Changing a nanobody against a bacterial nucleotidyltransferase domain-containing protein

The target is a bacterial nucleotidyltransferase domain-containing protein: MTDRDRDIARQFKAVIERCGVPVVKLILYGSRARGDATDESDLDLMVVLESADPDFDEAVERVAWQVGFDSGIVVSTVVFTRDELEKSPLRCSPFVNTVQREGIAV

The starting nanobody, our first template, is: EVQLVESGGGQVETGGSLRLSCQASGSNFSRYKLAWFRQRPGKEREFVATIIGPRGITTYGSSVKGRFTISRDNAKSTVYLQMNSLKPEDTAVYYCYAHRYLDYSWGQGTQVTVSS

This is the structural model for those sequences.
Amino acid sequence: MTDRDRDIARQFKAVIERCGVPVVKLILYGSRARGDATDESDLDLMVVLESADPDFDEAVERVAWQVGFDSGIVVSTVVFTRDELEKSPLRCSPFVNTVQREGIAV
Amino acid sequence: EVQLVESGGGQVETGGSLRLSCQASGSNFSRYKLAWFRQRPGKEREFVATIIGPRGITTYGSSVKGRFTISRDNAKSTVYLQMNSLKPEDTAVYYCYAHRYLDYSWGQGTQVTVSS
Repeated sequence: MTDRDRDIARQFKAVIERCGVPVVKLILYGSRARGDATDESDLDLMVVLESADPDFDEAVERVAWQVGFDSGIVVSTVVFTRDELEKSPLRCSPFVNTVQREGIAV
Repeated sequence: EVQLVESGGGQVETGGSLRLSCQASGSNFSRYKLAWFRQRPGKEREFVATIIGPRGITTYGSSVKGRFTISRDNAKSTVYLQMNSLKPEDTAVYYCYAHRYLDYSWGQGTQVTVSS
């Protein structure tokens, strides 16, 4: 993860928090977290929320587009609640395990 | 509340293919995280595949990666599991799972039997 990647992720986090989105944590994952990204690679973010609401989903998608546009890269998001990661059947997926293993908290 | 109905199970020979379908009812299908799980005889229910997020990120269990493909058709409110190169150890009841916030559901399951 480069300093630029970290700055973009921090910008994204700050903006969604100002929109009232209840962020528990933001995790950068994928090639930029592993260190094998190219300039064309997506900036992959898992957004972990305290609670869920369609307005939060829309805010996350809107801000991801805007930050990506301003930064010249694609910001790709997936949204989970804390309960989904800790208690749901999806907690056992290789995707969640990989993000927890390789992800970088921002 | 989402309701899920699986179909497409059956008996097939080793090396064969099957395509499972899971029809969802209710609204907001495109917003659900979708997965397939299976329960093999004498085993606990185990993860098979998931498709999540607006870009359709797919992830597979290690025993099926490269042979199975999950996909979704939001217009038909349907998630699919294409199963190729089937093996006897793939014999199981396959369950569709959908999750969005506090709203989640399992299908009733569809039996897949792979004969040698």

Every structure and every effect on binding here is a computer prediction, and none is measured.

Problem. Is phenylalanine in place of His99, in the binder's CDR3 loop, positive, negative or null for predicted affinity?

Solution. Negative, most likely, and by a lot. His99 rests against target Glu84 and Leu90, whereas the phenylalanine variant cannot be placed on the target with confidence. A wholly nonpolar ring may be a poor neighbour for the glutamate. We keep the template.

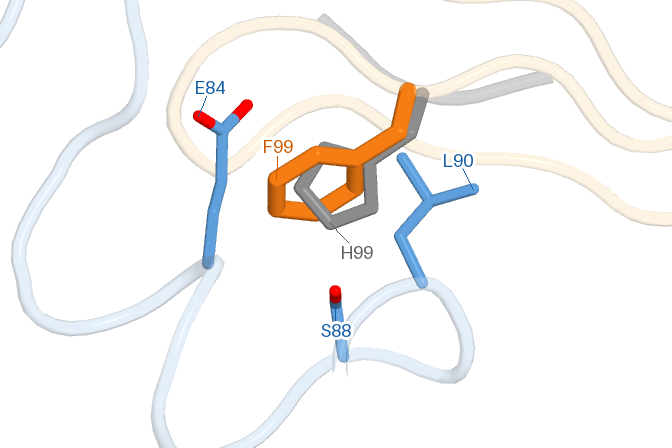
Phenylalanine (orange) in place of binder His99 (gray), with target Glu84, Ser88 and Leu90 in blue. Each close-up shows one of several predicted models, with close polar atoms joined by dashes; the description keeps to bonds found in a majority of the models.

Problem. Which direction does predicted binding move with aspartate in place of Gly53, in the binder's CDR2?

Solution. Downward. Both residues only graze target Val78, and elsewhere binder Tyr101 stops packing against target Asp57. The local contacts do not explain the loss, though the loop may need glycine's flexibility.

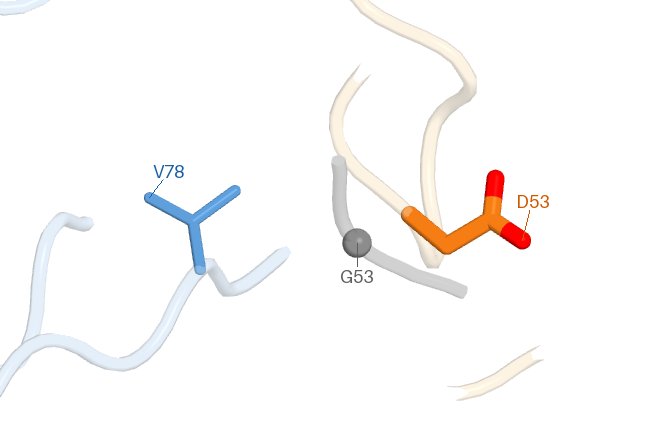
Aspartate in place of binder Gly53, with target Val78.

Problem. Is the nanobody expected to bind better with serine in place of Lys33, in its CDR1?

Solution. No, far worse. Lys33 forms a salt bridge with target Glu84, donates a hydrogen bond to the backbone of Val79, and lies along Phe80 and Leu90. With serine, no reliable complex emerges. A short, neutral side chain presumably cannot reach these partners or answer the glutamate's charge.

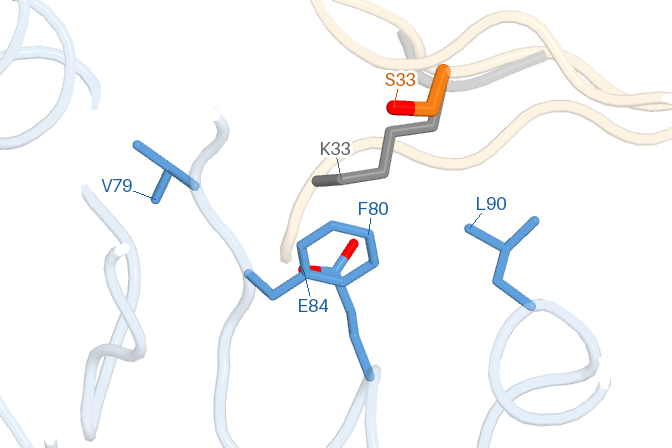
Serine in place of binder Lys33, laid onto the template's pose, with target Val79, Phe80, Glu84 and Leu90.

Problem. How would you rate arginine in place of His99, in CDR3, for predicted affinity: positive, negative or null?

Solution. Positive, most likely. Where histidine touches target Glu84 and Leu90, arginine lies against Glu84 and Ser88 and forms a salt bridge with Asp83. A long, positive side chain plausibly suits this acidic patch. Binder Tyr101 also shifts, leaving target Asp53 and Pro54 while gaining contact with Thr81 and a hydrogen bond from its own backbone to Glu84. This design becomes the template.

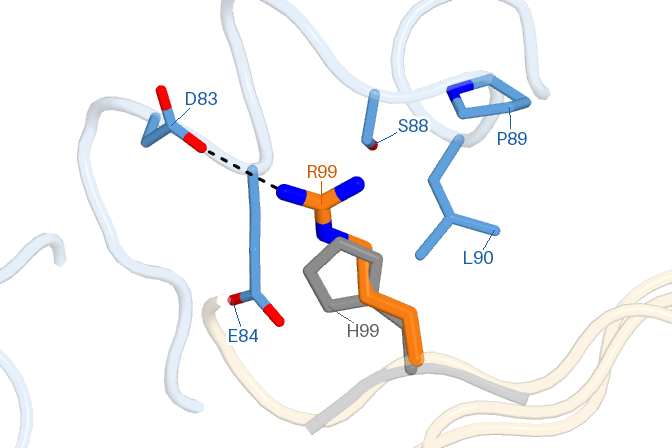
Arginine in place of binder His99, with target Asp83, Glu84, Ser88, Pro89 and Leu90.

Problem. Which way does modelled binding go with arginine in place of Lys33, in CDR1?

Solution. Steeply downward. Lysine sits among target Val79, Phe80, Glu84 and Leu90, but arginine leaves the binder's placement uncertain. Since serine also does badly, the site seems to need lysine's reach and slim shape as well as its charge. Arginine's broad tip may not fit.

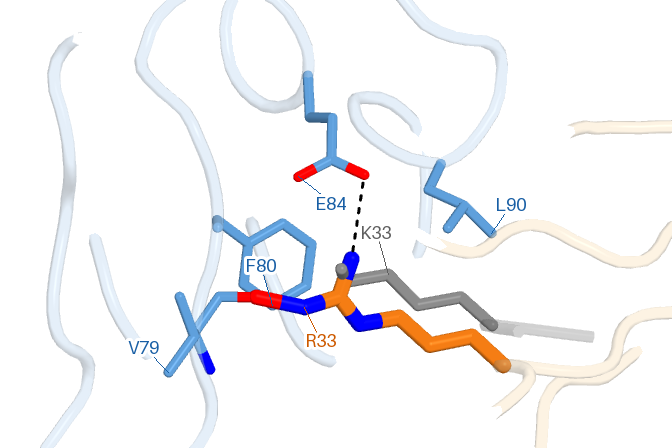
Arginine in place of binder Lys33, with target Val79, Phe80, Glu84 and Leu90.

Problem. Is binding predicted to improve with tyrosine in place of Ile57, in the binder's CDR2?

Solution. No, it worsens. Either side chain meets target Phe95. The change even brings binder Arg55 to pack against target Asp42, and lets binder Thr59 hydrogen-bond to the backbone of target Phe95. These contacts do not account for the decline, so added contacts alone are no guarantee of a better design.

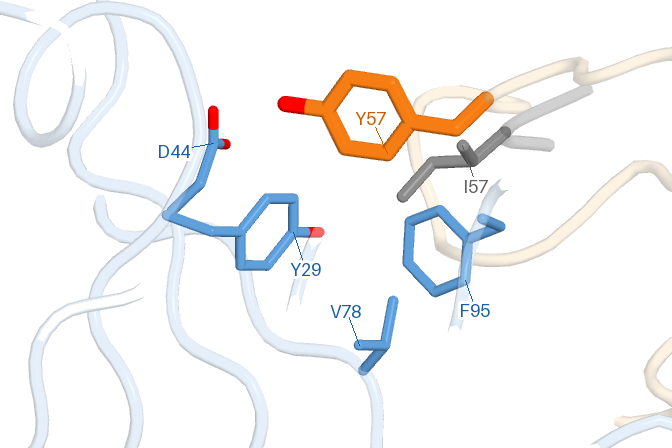
Tyrosine in place of binder Ile57, with target Tyr29, Asp44, Val78 and Phe95.

Problem. Is methionine in place of Tyr101, in CDR3, positive, negative or null for computed affinity?

Solution. Strongly negative, most likely. Tyrosine contacts target Ala52, Asp57 and Thr81, and hydrogen-bonds to Asp57 through its side chain and to Glu84 through its backbone. Methionine lies against target Ala52, Asp53, Pro54 and Asp57 with neither bond, while binder Arg55 adds packing against target Asp42. Losing the backbone's tie to Glu84 may be part of the cost.

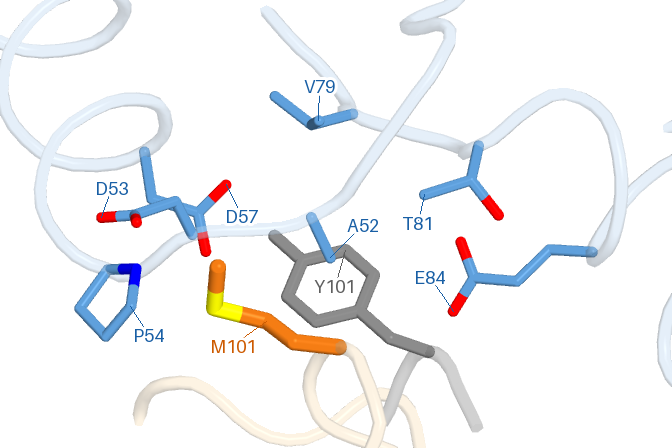
Methionine in place of binder Tyr101, with target Ala52, Asp53, Pro54, Asp57, Thr81 and Glu84.

Problem. Which direction does predicted binding move with glycine in place of Tyr101?

Solution. Upward. The tyrosine's side-chain contacts vanish, but the backbone hydrogen bond to target Glu84 survives. Binder Arg31 gains a salt bridge with target Asp57, and binder Leu102 settles against target Asp83. Taken with methionine, this suggests that the backbone bond matters more than the side chain, whose removal may make room for neighbours. Gly101 joins Arg99 in the template.

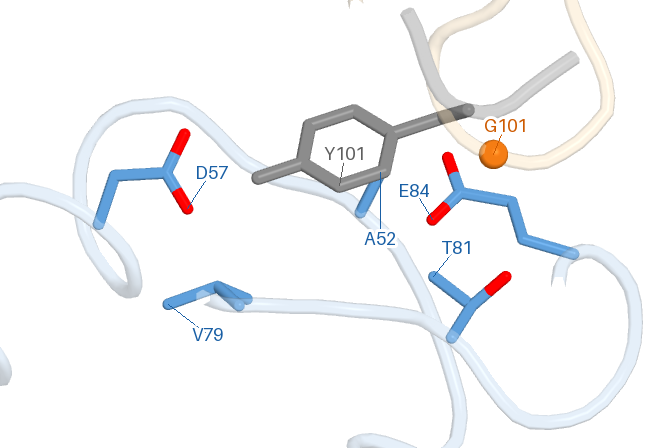
Glycine in place of binder Tyr101, with target Ala52, Asp57, Val79, Thr81 and Glu84.

Problem. Should we expect better binding with isoleucine in place of Thr59, in CDR2?

Solution. No, much worse. Isoleucine touches target Phe95 as threonine does, and binder Ile52 picks up target Val78. However, binder Ile57 comes away from Phe95, and binder Arg31 loses its salt bridge to target Asp57. The larger, nonpolar side chain may shift how the binder sits.

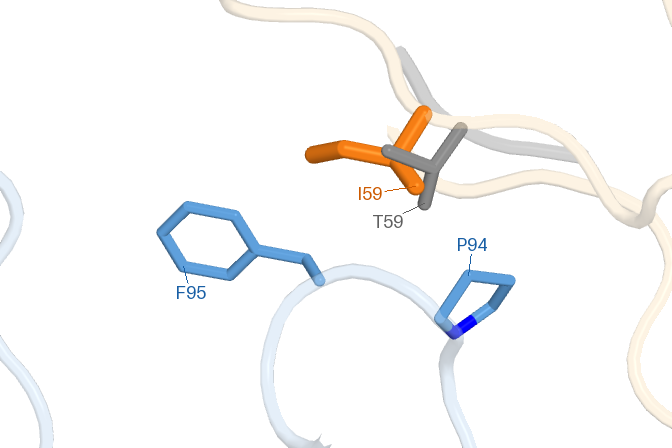
Isoleucine in place of binder Thr59, with target Pro94 and Phe95.

Problem. Would you call methionine in place of Tyr97, in CDR3, positive, negative or null for predicted affinity?

Solution. Negative, most likely, and heavily so. Tyr97 presses against target Pro89 and Leu90, and with methionine the prediction settles on no trustworthy arrangement. Aromatic rings stack well on proline, and a flexible chain probably cannot supply that flat face.

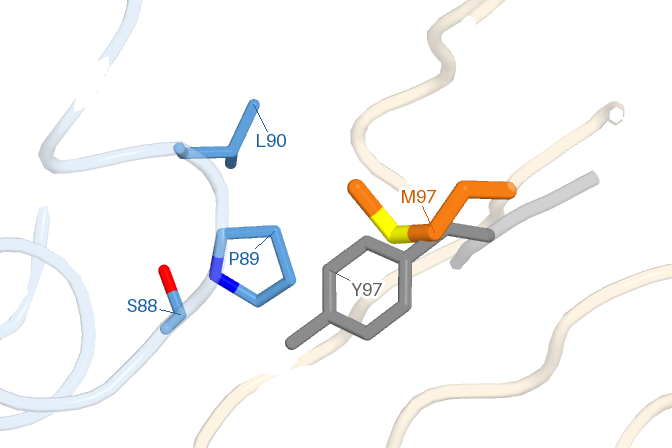
Methionine in place of binder Tyr97, with target Ser88, Pro89 and Leu90.

Problem. Where does modelled binding go with lysine in place of Arg99, in CDR3?

Solution. Far downward. In the current template, Arg99 lies against target Glu84 and Ser88 and no longer shows its salt bridge to Asp83. Lysine keeps that packing, makes the bridge and adds Leu90, so the contacts leave the result unexplained. Positive charge alone is apparently not enough.

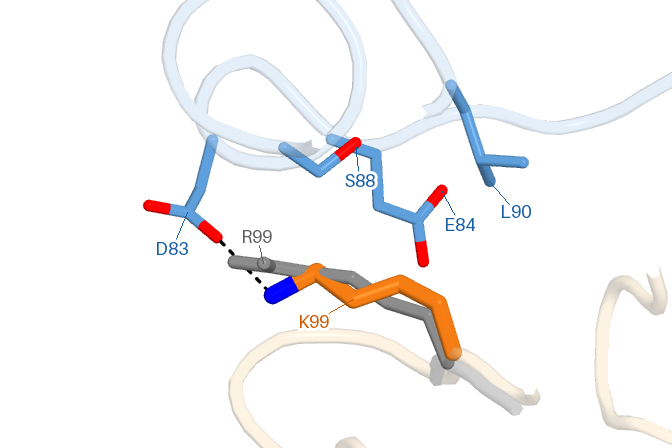
Lysine in place of binder Arg99, with target Asp83, Glu84, Ser88 and Leu90.

Problem. Is the nanobody predicted to bind better with tyrosine in place of Arg100, in its CDR3?

Solution. Yes, far better. Arginine only brushes target Ala52, Pro54 and Glu84. Tyrosine nestles against target Ala52, Asp53, Pro54 and Asp57, hydrogen-bonding to Asp57 and to the backbone of Asp53. These are the contacts that binder Tyr101 makes in the starting design. The patch seems to suit a ring tipped with a hydroxyl, now supplied while Gly101 keeps its backbone bond. Tyr100 enters the template.

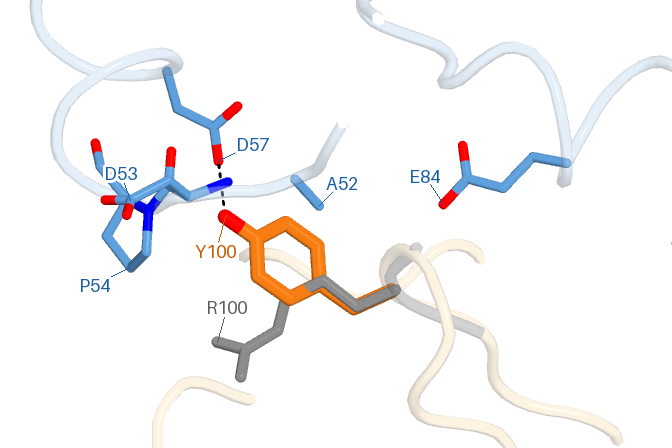
Tyrosine in place of binder Arg100, with target Ala52, Asp53, Pro54, Asp57 and Glu84.

Problem. Is leucine in place of Thr59, in CDR2, positive, negative or null for expected affinity?

Solution. Very negative, most likely. Threonine here touches target Pro94 and Phe95, and leucine retains only Phe95. As in the isoleucine step, binder Ile52 gains target Val78 while binder Ile57 loses Phe95. Binder Tyr100 also stops packing against target Asp57. The repeated pattern suggests that extra nonpolar bulk here unsettles neighbouring contacts.

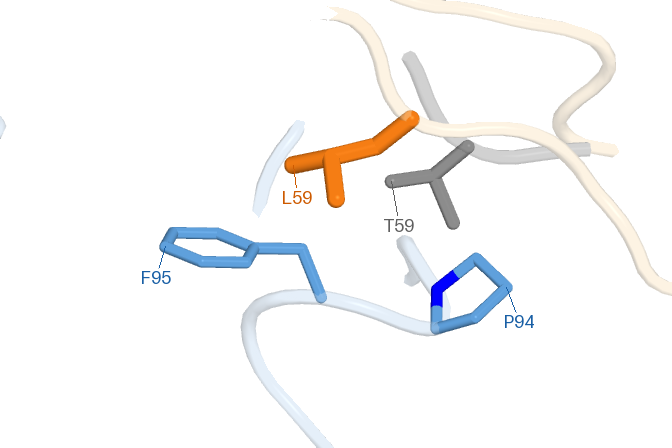
Leucine in place of binder Thr59, with target Pro94 and Phe95.

Problem. Which direction does computed binding move with tyrosine in place of Pro54, in the binder's CDR2?

Solution. Nowhere; it stays about flat. Proline scarcely reaches target Thr77, while tyrosine leans on target Glu61. That contact lies outside the main site and seems to add little. The template keeps its proline.

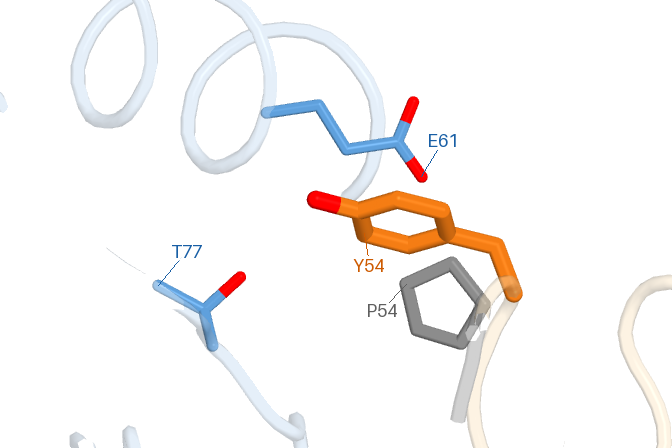
Tyrosine in place of binder Pro54, with target Glu61 and Thr77.

Problem. Does predicted binding improve with asparagine in place of Tyr97, in CDR3?

Solution. No, it is far worse. Without the ring against target Pro89 and Leu90, the binder again has no dependable position. Neither small, polar asparagine nor nonpolar methionine substitutes, which strengthens the case for an aromatic face here.

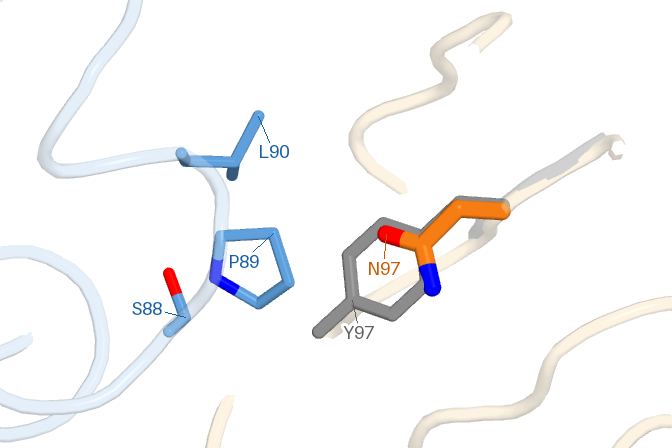
Asparagine in place of binder Tyr97, with target Ser88, Pro89 and Leu90.

Problem. How does valine in place of Leu102, in CDR3, rate for predicted affinity: positive, negative or null?

Solution. Null, most likely. Leucine touches target Asp83, whereas the shorter valine makes no consistent contact, and binder Tyr100 loses its packing against target Asp57. These losses appear to cost little, but with no gain the template stays.

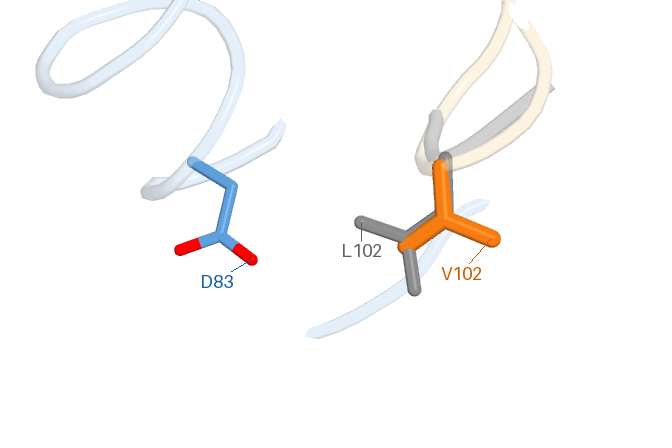
Valine in place of binder Leu102, with target Asp83.

The best design carries arginine in place of His99, tyrosine in place of Arg100 and glycine in place of Tyr101, and is predicted to bind far better than the start, with a confidently modelled interface. Its sequence is: EVQLVESGGGQVETGGSLRLSCQASGSNFSRYKLAWFRQRPGKEREFVATIIGPRGITTYGSSVKGRFTISRDNAKSTVYLQMNSLKPEDTAVYYCYARYGLDYSWGQGTQVTVSS

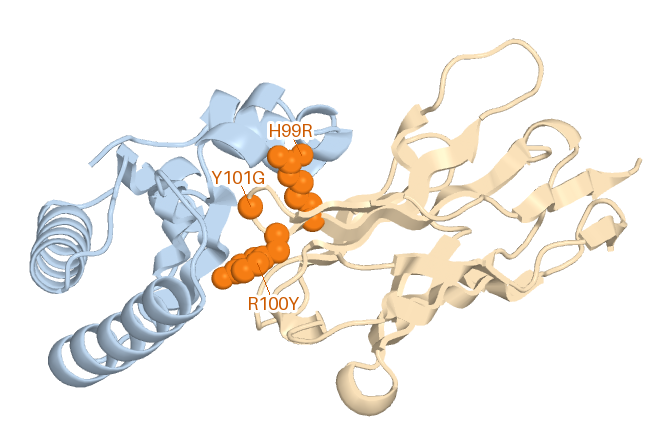
The final complex, with the target pale blue, the binder pale orange and the side chains that differ from the start as orange spheres.

What does this target want from a binder? At its acidic surface, the predictions favor particular basic side chains: binder Lys33 against target Glu84 and the Val79 backbone, and binder Arg99 against target Glu84 and Ser88. They favor tyrosine at binder position 97, over target Pro89 and Leu90, and at position 100, against target Ala52, Asp53, Pro54 and Asp57. Beside it they favor glycine at 101, with its backbone bonded to target Glu84. Around target Pro94 and Phe95, they prefer binder Ile57 and the small, polar Thr59.

Other binder residues take part in the modelled interface but are untested. Arg31 forms salt bridges with target Asp57 and Glu58, and Arg55 with target Asp42. Ile52 meets target Phe80 and Phe95. In the binder's framework, Phe37 and Trp106 cover target Pro89, and Phe47 covers target Ser93 and Pro94.

In the binder, the predictions disfavor exchanging lysine and arginine at 33 or 99, shortening Lys33, placing phenylalanine at 99, removing the ring at 97, adding bulk at 57 or 59, and putting aspartate at 53 or methionine at 101. Binder positions 54 and 102 tolerate the changes tried, with no predicted gain.